Target, a carboxymuconolactone decarboxylase family protein from Georgenia: MAAERQGVSRRLMELVNVRASQLNGCARCLDEHIPRALEAGETIQRIGVLPAWRETRLFDEVERAALEITESVTQDSGHLADDDRRRLREVLGDERFSLVAWIAITINSYNRVSILSGHQPRHRD

Starting design, an 85-residue minibinder: DNEEKIKELIKQIVEVAKKMMEMMLNGDFDLNDSSFRESYKKFDELLTELWRYVEDDELYNRVIEELDERFDEAFERFMERLRRR

Computed backbone of the complex, before any changes:
């Protein structure tokens, strides 16, 4: 709901959620968020290559900026060199930058909770 | 009892989240700031403690939905304050 207000679409939010969940290895979170990403307009192709997003041009400038933030929050405690932070803020604008960062912070915490709780994807026939 | 503890932890988590949001949205925010990192550590600690009281998937989902709603409300209030500046 709130994400669409600041130019962060449901699709972009789920891209952040899926990428963080891949990096943290949260199976339950992937099982929840990949279907949501597809419903929001993602494709199986884009989700399948997402771990290699830096090597392909399937993700646009805004999406790549969000993915950089997601990986920094997930793997580098949010560290960004000053030049990178300025560049990403220029691409996204301050409001989208802050919202993407918040989404990434939140999903990382939810990933840890879900993994520690032992949650598993539900079996589907 | 577990319900009272869950409610207390949710309140504490939301308060820490509001601190983090305030730091993120006040313009000079650096994700590597020591005050932010301290709050983020507390945020993680409180969420980790919360899972000790959440025993099944249905309760887990309800708790996450409540947190998301409270976070969305807080984030929107902060964004509205910034737009008025």
């Amino acid at each position: 709901m709130a994400a669409e207000r600041q130019g962060v679409s449901r699709r972009l939010m789920e891209l952040v959620n899926v990428r963080a969940s891949q990096l943290n290895g949260c199976a339950r979170c992937l099982d929840e968020h990949i279907p949501r990403a597809l419903e929001a307009g993602e494709t199986i192709q884009r989700i399948g290559v997402l771990p290699a997003w830096r090597e392909t041009r399937l993700f646009d400038e805004v999406e790549r900026a969000a993915l950089e933030i997601t990986e920094s929050v997930t793997q580098d405690s949010g560290h960004l060199a000053d030049d990178d932070r300025r560049r990403l803020r220029e691409v996204l604008g301050d409001e989208r930058f802050s919202l993407v960062a918040w989404i990434a912070i939140t999903i990382n915490s939810y990933n840890r909770v879900s993994i520690l709780s032992g949650h598993q994807p539900r079996h589907r026939d | 009892d577990n319900e009272e503890k869950i409610k207390e932890l949710i309140k504490q988590i939301v308060e820490v989240a509001k601190k983090m949001m305030e730091m993120m949205l006040n313009g000079d925010f650096d994700l590597n700031d020591s005050s932010f990192r301290e709050s983020y550590k507390k945020f993680d600690e409180l969420l980790t403690e919360l899972w000790r009281y959440v025993e099944d998937d249905e309760l887990y989902n309800r708790v996450i939905e409540e947190l998301d709603e409270r976070f969305d409300e807080a984030f929107e209030r902060f964004m509205e304050r910034l737009r008025r500046r």

The site is mostly helical. The binder's three helices cover target W102, I105, T106, S109, Y110 and V113, with target R28 and R112 offering charge, and a binder loop meets target G78 and H79. All structures and binding outcomes here are computer predictions, not measurements.

Each variant carries two binder substitutions and is compared with the parent sequence, the best design so far. Substitutions are carried forward only where stated.

## Variant 1

The substitutions are F to N at position 71, which lies against target W102 and T106, and E to I at position 76, which grazes target R5 and Q6. The variant comes out far behind in the prediction. It cannot be placed reliably, possibly because a small amide leaves the ring's space unfilled.

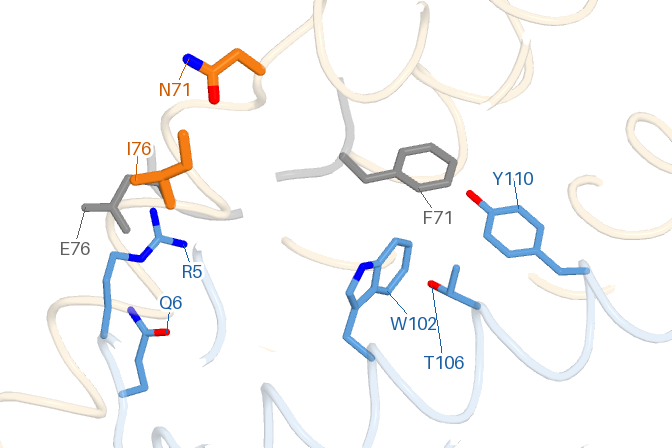
Substitutions at 71 and 76, overlaid on the parent's pose near target R5, Q6, W102, T106 and Y110, with old side chains gray, new ones orange and target residues blue. Throughout, dashed lines are the polar contacts of just the one model drawn; the text counts only contacts that most of the models share.

## Variant 2

D to E at position 30, which has no steady target contact, accompanies D to V at position 68, which hydrogen-bonds to target Y110. The pair is expected to hurt badly. The binding mode becomes uncertain, and valine's inability to hydrogen-bond through its side chain may contribute.

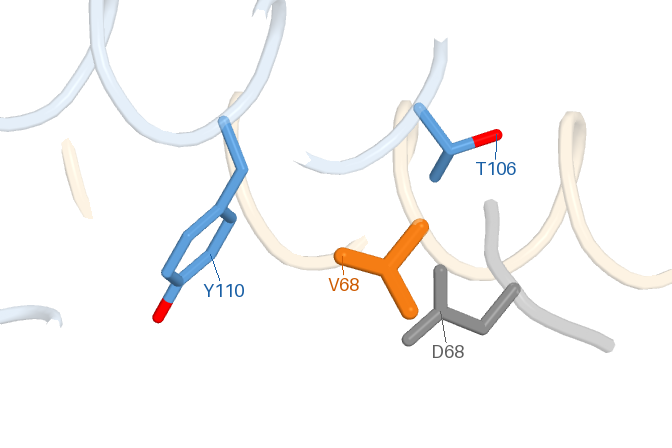
D to V at position 68, with target T106 and Y110.

## Variant 3

This variant has M to Y at position 24, which touches target A101, W102 and I105, and F to I at position 75, which touches target L99 and W102. A large predicted loss follows, with no dependable pose. Reshaping two neighbors of W102 at once may spoil the fit around it.

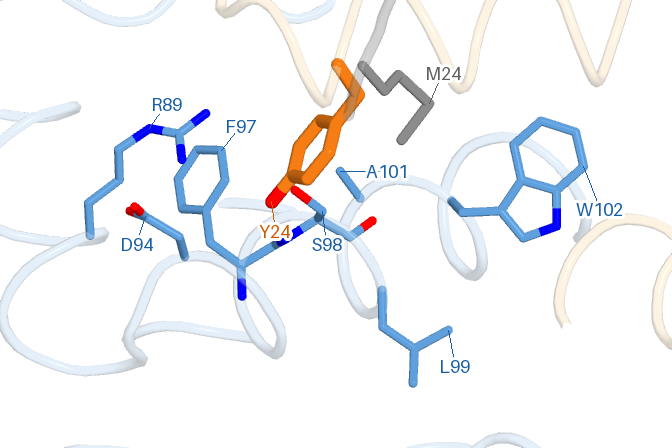
M to Y at position 24, overlaid on the parent's pose near target F97, S98, A101 and W102.

## Variant 4

L to I at position 67, which skims target Y110, joins F to Y at position 71, beside target W102 and T106. These are predicted to destabilize the complex severely. No convincing arrangement emerges. The added hydroxyl may lack room, or the branched isoleucine may disturb the helix.

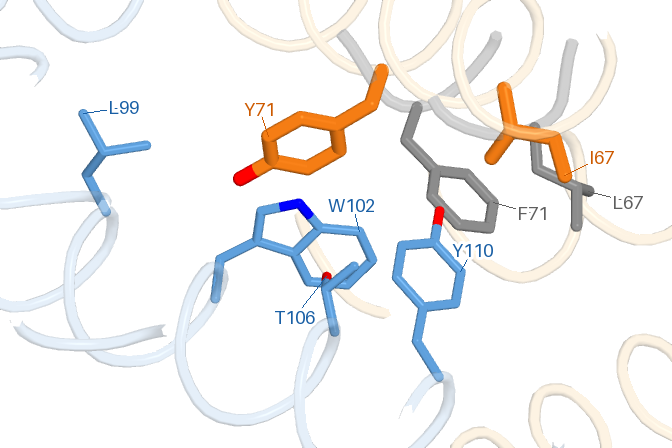
Substitutions at 67 and 71, with target L99, W102, T106 and Y110.

## Variant 5

The substitutions are Y to L at position 40 and D to N at position 44. Binder Y40 touches target I105 and hydrogen-bonds to R112, while binder D44 bonds to target S109 and forms a salt bridge with R112. The variant comes out behind in the prediction. Binder N44 keeps the S109 bond, but both links to target R112 disappear, a likely cause.

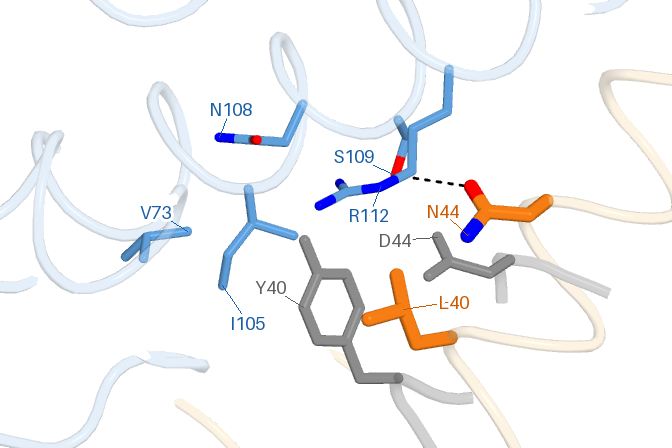
Substitutions at 40 and 44, with target I105, S109 and R112.

## Variant 6

L to I at position 31, against target G78, is paired with F to L at position 36, against target I105. The pair is predicted to be harmful. Binder I31 adds target S77 and I105, but binder L36 loses steady contact, suggesting that the smaller side chain falls short.

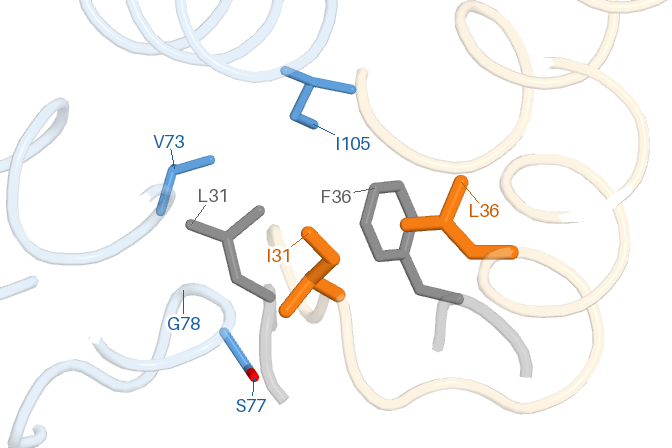
Substitutions at 31 and 36, with target V73, S77, G78 and I105.

## Variant 7

R to V at position 37 and R to E at position 83 replace arginines that only brush the target, at S77 and at Q6 and E95 respectively. The result is a predicted loss. Binder V37 has no steady contact, and binder Y40 loses its bond to target R112. A new negative charge near target E95 may also be unfavorable.

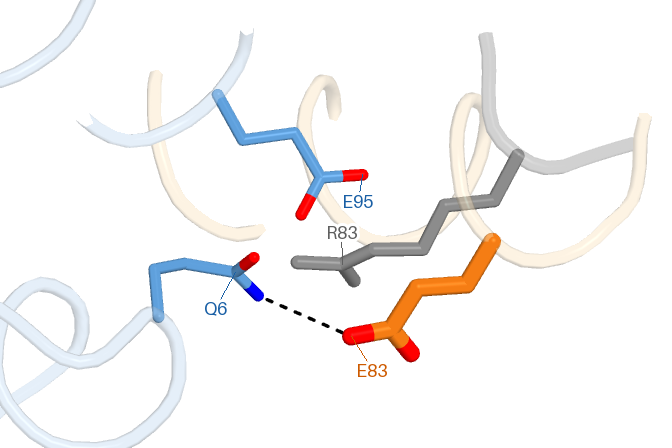
R to E at position 83, with target Q6 and E95.

## Variant 8

L to V at position 31, beside target G78, comes with E to Q at position 76, at the fringe of target R5 and Q6. The prediction puts this variant far behind. Its placement is unresolved, and either the shorter loop side chain or the lost charge could be responsible.

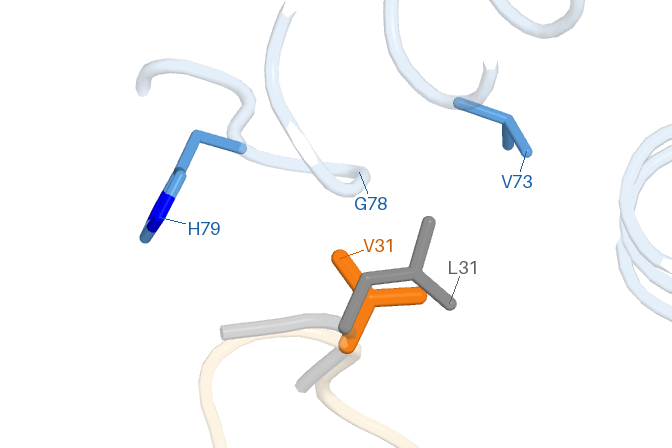
L to V at position 31, with target V73, G78 and H79.

## Variant 9

A to E at position 17, which sits against target W102, is combined with the same E to Q at position 76. The combination is predicted to be very harmful, and no reliable pose forms. Burying a larger, charged group beside tryptophan is plausibly costly, although the shared glutamine cannot be excluded.

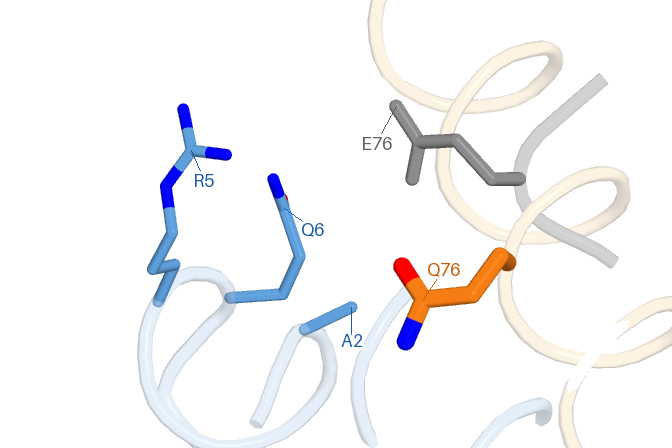
E to Q at position 76, with target A2, R5 and Q6.

## Variant 10

The substitutions are N to Y at position 32, which hydrogen-bonds to target H79, and F to E at position 36, which touches target I105. They are expected to hurt. Binder Y32 bonds instead to the backbone of target D76, while binder E36 makes no steady contact. As in variant 6, losing the ring at 36 may matter.

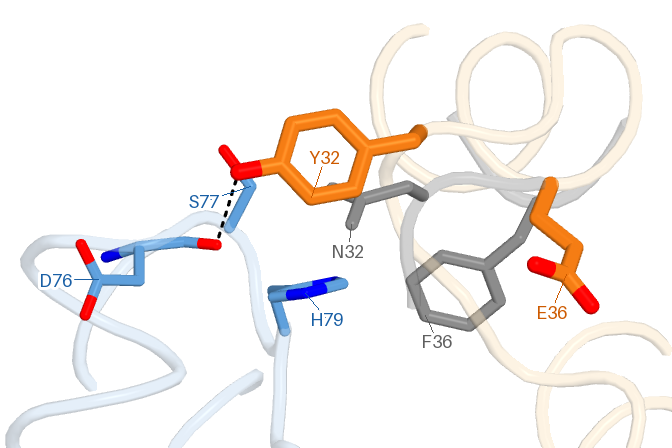
Substitutions at 32 and 36, with the parent overlaid on the new pose near target D76, S77 and H79.

## Variant 11

M to F at position 20, against target W102, accompanies L to Q at position 25, which grazes target S98. These are predicted to destabilize the complex. Binder F20 meets target I105 instead, the pose shifts, and polar links to target S109 and R28 break. The rigid ring may not fit where flexible methionine does.

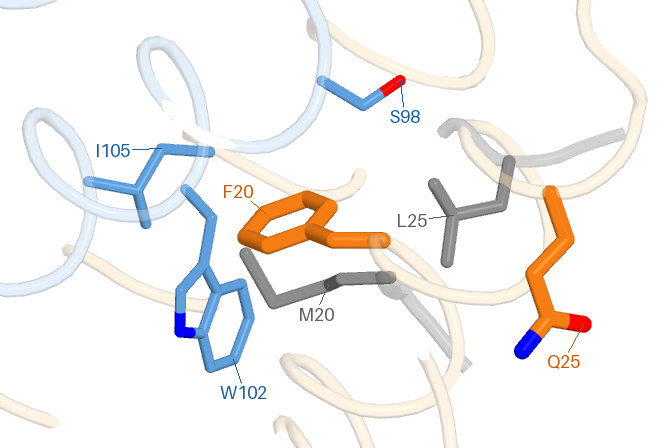
Substitutions at 20 and 25, with target S98, W102 and I105.

## Variant 12

L to F at position 31, beside target G78, joins Y to W at position 60, beside target H119. The variant comes out ahead in the prediction and becomes the parent sequence. Binder F31 now reaches target V73, S77, G78 and I105, and binder W60 spans target V113 and H119. The larger side chains probably bury more surface, offsetting the lost bond from binder Y40 to target R112.

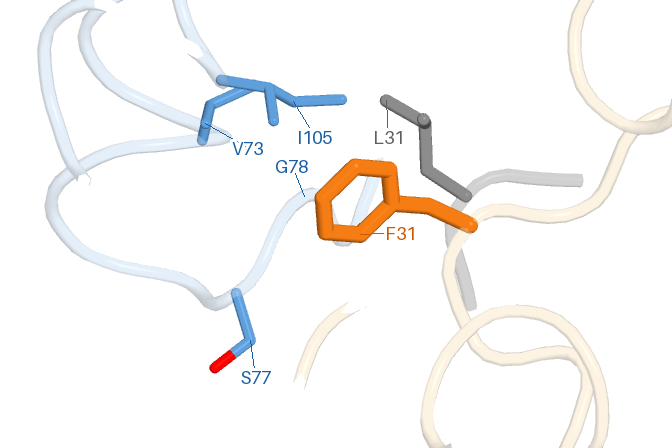
L to F at position 31, with target V73, S77, G78 and I105.

## Variant 13

This variant has F to Y at position 29, which skims target R85 and R89, and F to Y at position 43, which rests on target W102 and S109. A large predicted loss results, leaving the pose uncertain. One or both hydroxyls may be buried without a partner.

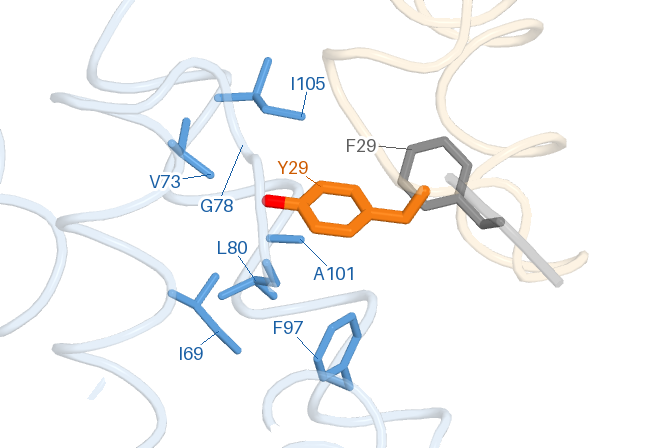
F to Y at position 29, with target V73, L80, F97, A101 and I105.

## Variant 14

L to M at position 47, against target Y110, is paired with E to Y at position 76. In this parent, binder E76 forms a salt bridge with target R5 and a hydrogen bond with Q6. The pair is expected to help, and both substitutions are carried forward. Binder M47 touches target S109 as well as Y110, and binder Y76 lies against target R5. Added packing apparently outweighs the lost polar links, including that from binder D44 to target S109.

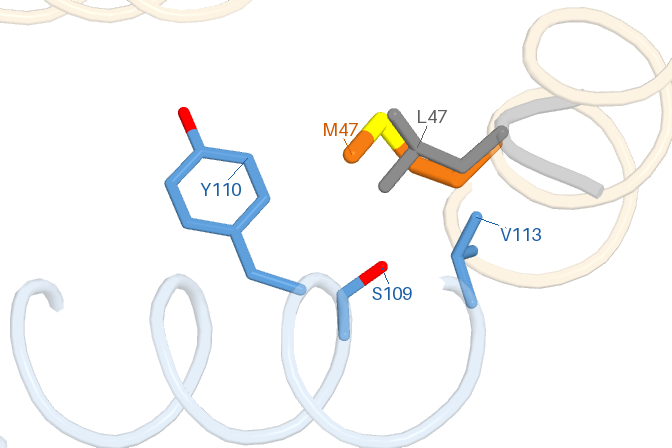
L to M at position 47, with target S109, Y110 and V113.

## Variant 15

The substitutions are M to L at position 24, which covers target A101, W102 and I105, and M to L at position 79, which touches target Q6 and E95. They are predicted to be harmful. Binder L79 keeps its contacts, but binder L24 loses target A101 and I105, suggesting that methionine's reach matters at 24.

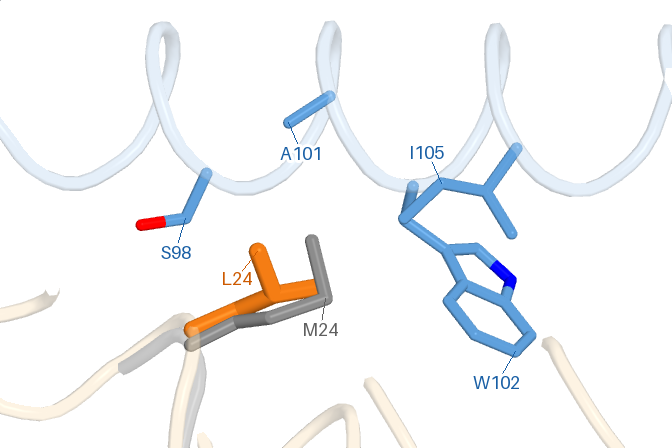
M to L at position 24, with target S98, A101, W102 and I105.

## Variant 16

Y to F at position 40, against target I105, comes with D to L at position 44, salt-bridged to target R112. This variant falls far behind in the prediction. No trustworthy pose is found, perhaps because neither side chain offers the arginine a polar partner.

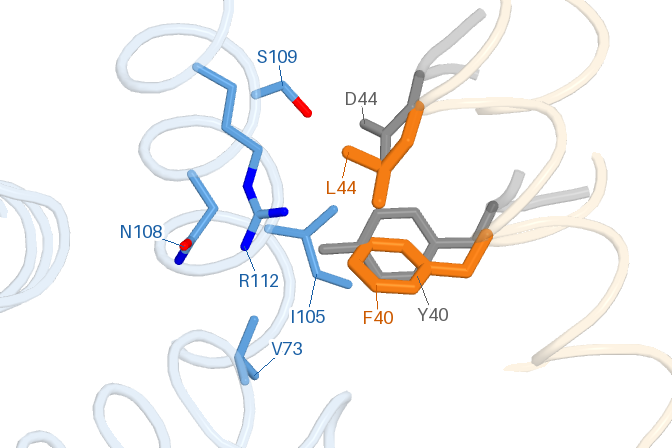
Substitutions at 40 and 44, with target I105, S109 and R112.

## Variant 17

D to R at position 44, the partner of target R112, joins F to L at position 71, against target W102 and T106. Strong destabilization of the complex is predicted. Binder R44 puts a positive charge close to target R112, and binder L71 only grazes target Y110. Repulsion and lost packing probably both contribute.

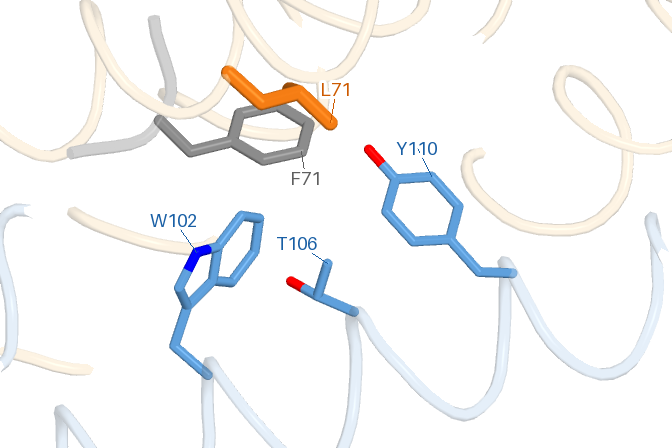
F to L at position 71, with target W102, T106 and Y110.

## Variant 18

I to K at position 64, against target Y110, accompanies M to A at position 79, against target Q6 and E95. The result is a large predicted gain, making this the parent sequence. Binder K64 still touches Y110 and adds a salt bridge with target E32, while binder A79 keeps only E95. Binder F29 and D30 also engage target R89 and R85. Lysine's hydrocarbon stem and charged tip seem well suited here, though neither substitution is tested alone.

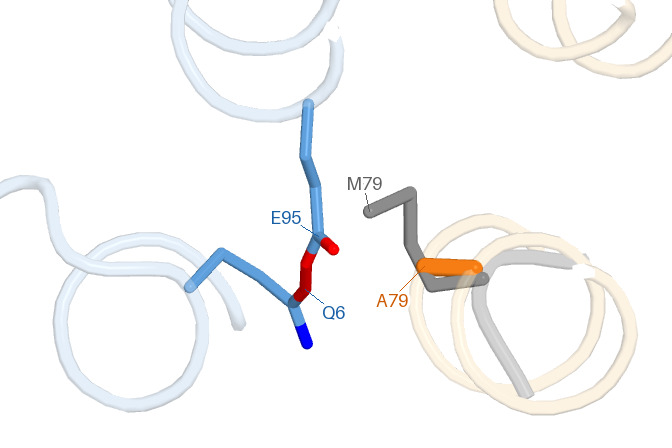
M to A at position 79, with target Q6 and E95.

## Variant 19

The substitutions are Y to D at position 40, which touches target I105, and D to N at position 44, which now hydrogen-bonds to target S109. They are predicted to be harmless but bring no gain, so the parent stays. Binder D40 only brushes I105, while binder N44 bonds to both S109 and R112. Unlike in variant 5, the asparagine engages the arginine, which may explain the tolerance.

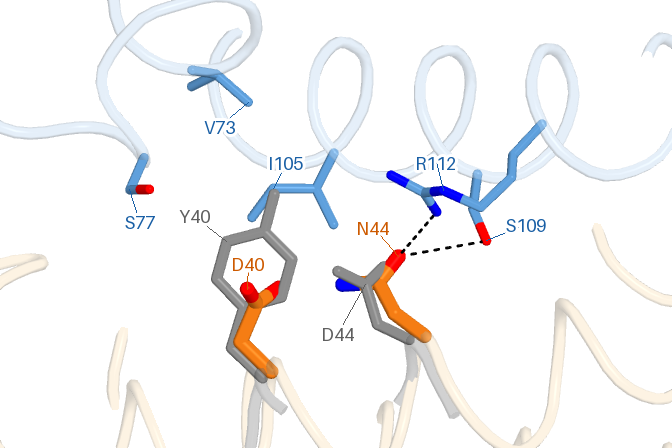
Substitutions at 40 and 44, with target I105, S109 and R112.

## The resulting design

The best design is variant 18, with the sequence: DNEEKIKELIKQIVEVAKKMMEMMLNGDFDFNDSSFRESYKKFDELMTELWRYVEDDELWNRVKEELDERFDEAFYRFAERLRRR

It carries binder F31, M47, W60, K64, Y76 and A79. It comes out far ahead of the start in the prediction, with a confidently modelled interface.

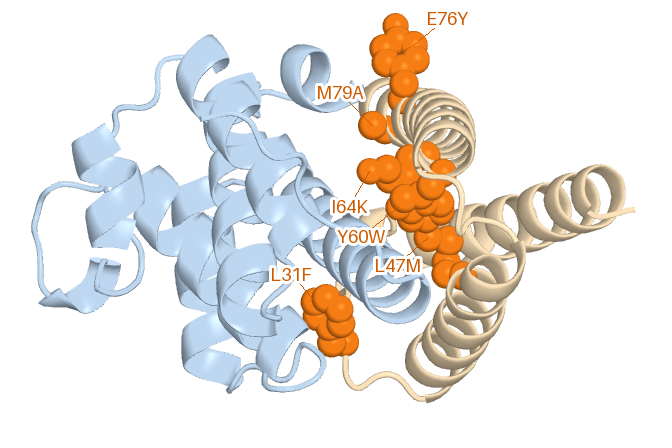
The final complex, with the target pale blue, the binder pale orange and side chains that differ from the start as orange spheres.

## What the predictions favor

Because substitutions come in pairs, single-position preferences are inferences. The predictions favor a close nonpolar fit around target W102 and I105: a small residue at binder position 17, methionines at 20 and 24, and phenylalanines at 43, 71 and 75. They also favor keeping binder F36. Large aromatics suit binder position 31, near target V73 and G78, and position 60, near target V113 and H119.

Around target Y110, the predictions favor binder M47, a hydrogen-bonding D68, and K64 reaching to target E32. Binder position 44 suits aspartate or, in some settings, asparagine, facing target S109 and R112. Binder Y76 and a small A79 fit the edge near target R5 and E95.

The predictions argue against charge beside target W102, positive charge or a wholly nonpolar patch facing target R112, and tyrosine in place of the interface phenylalanines.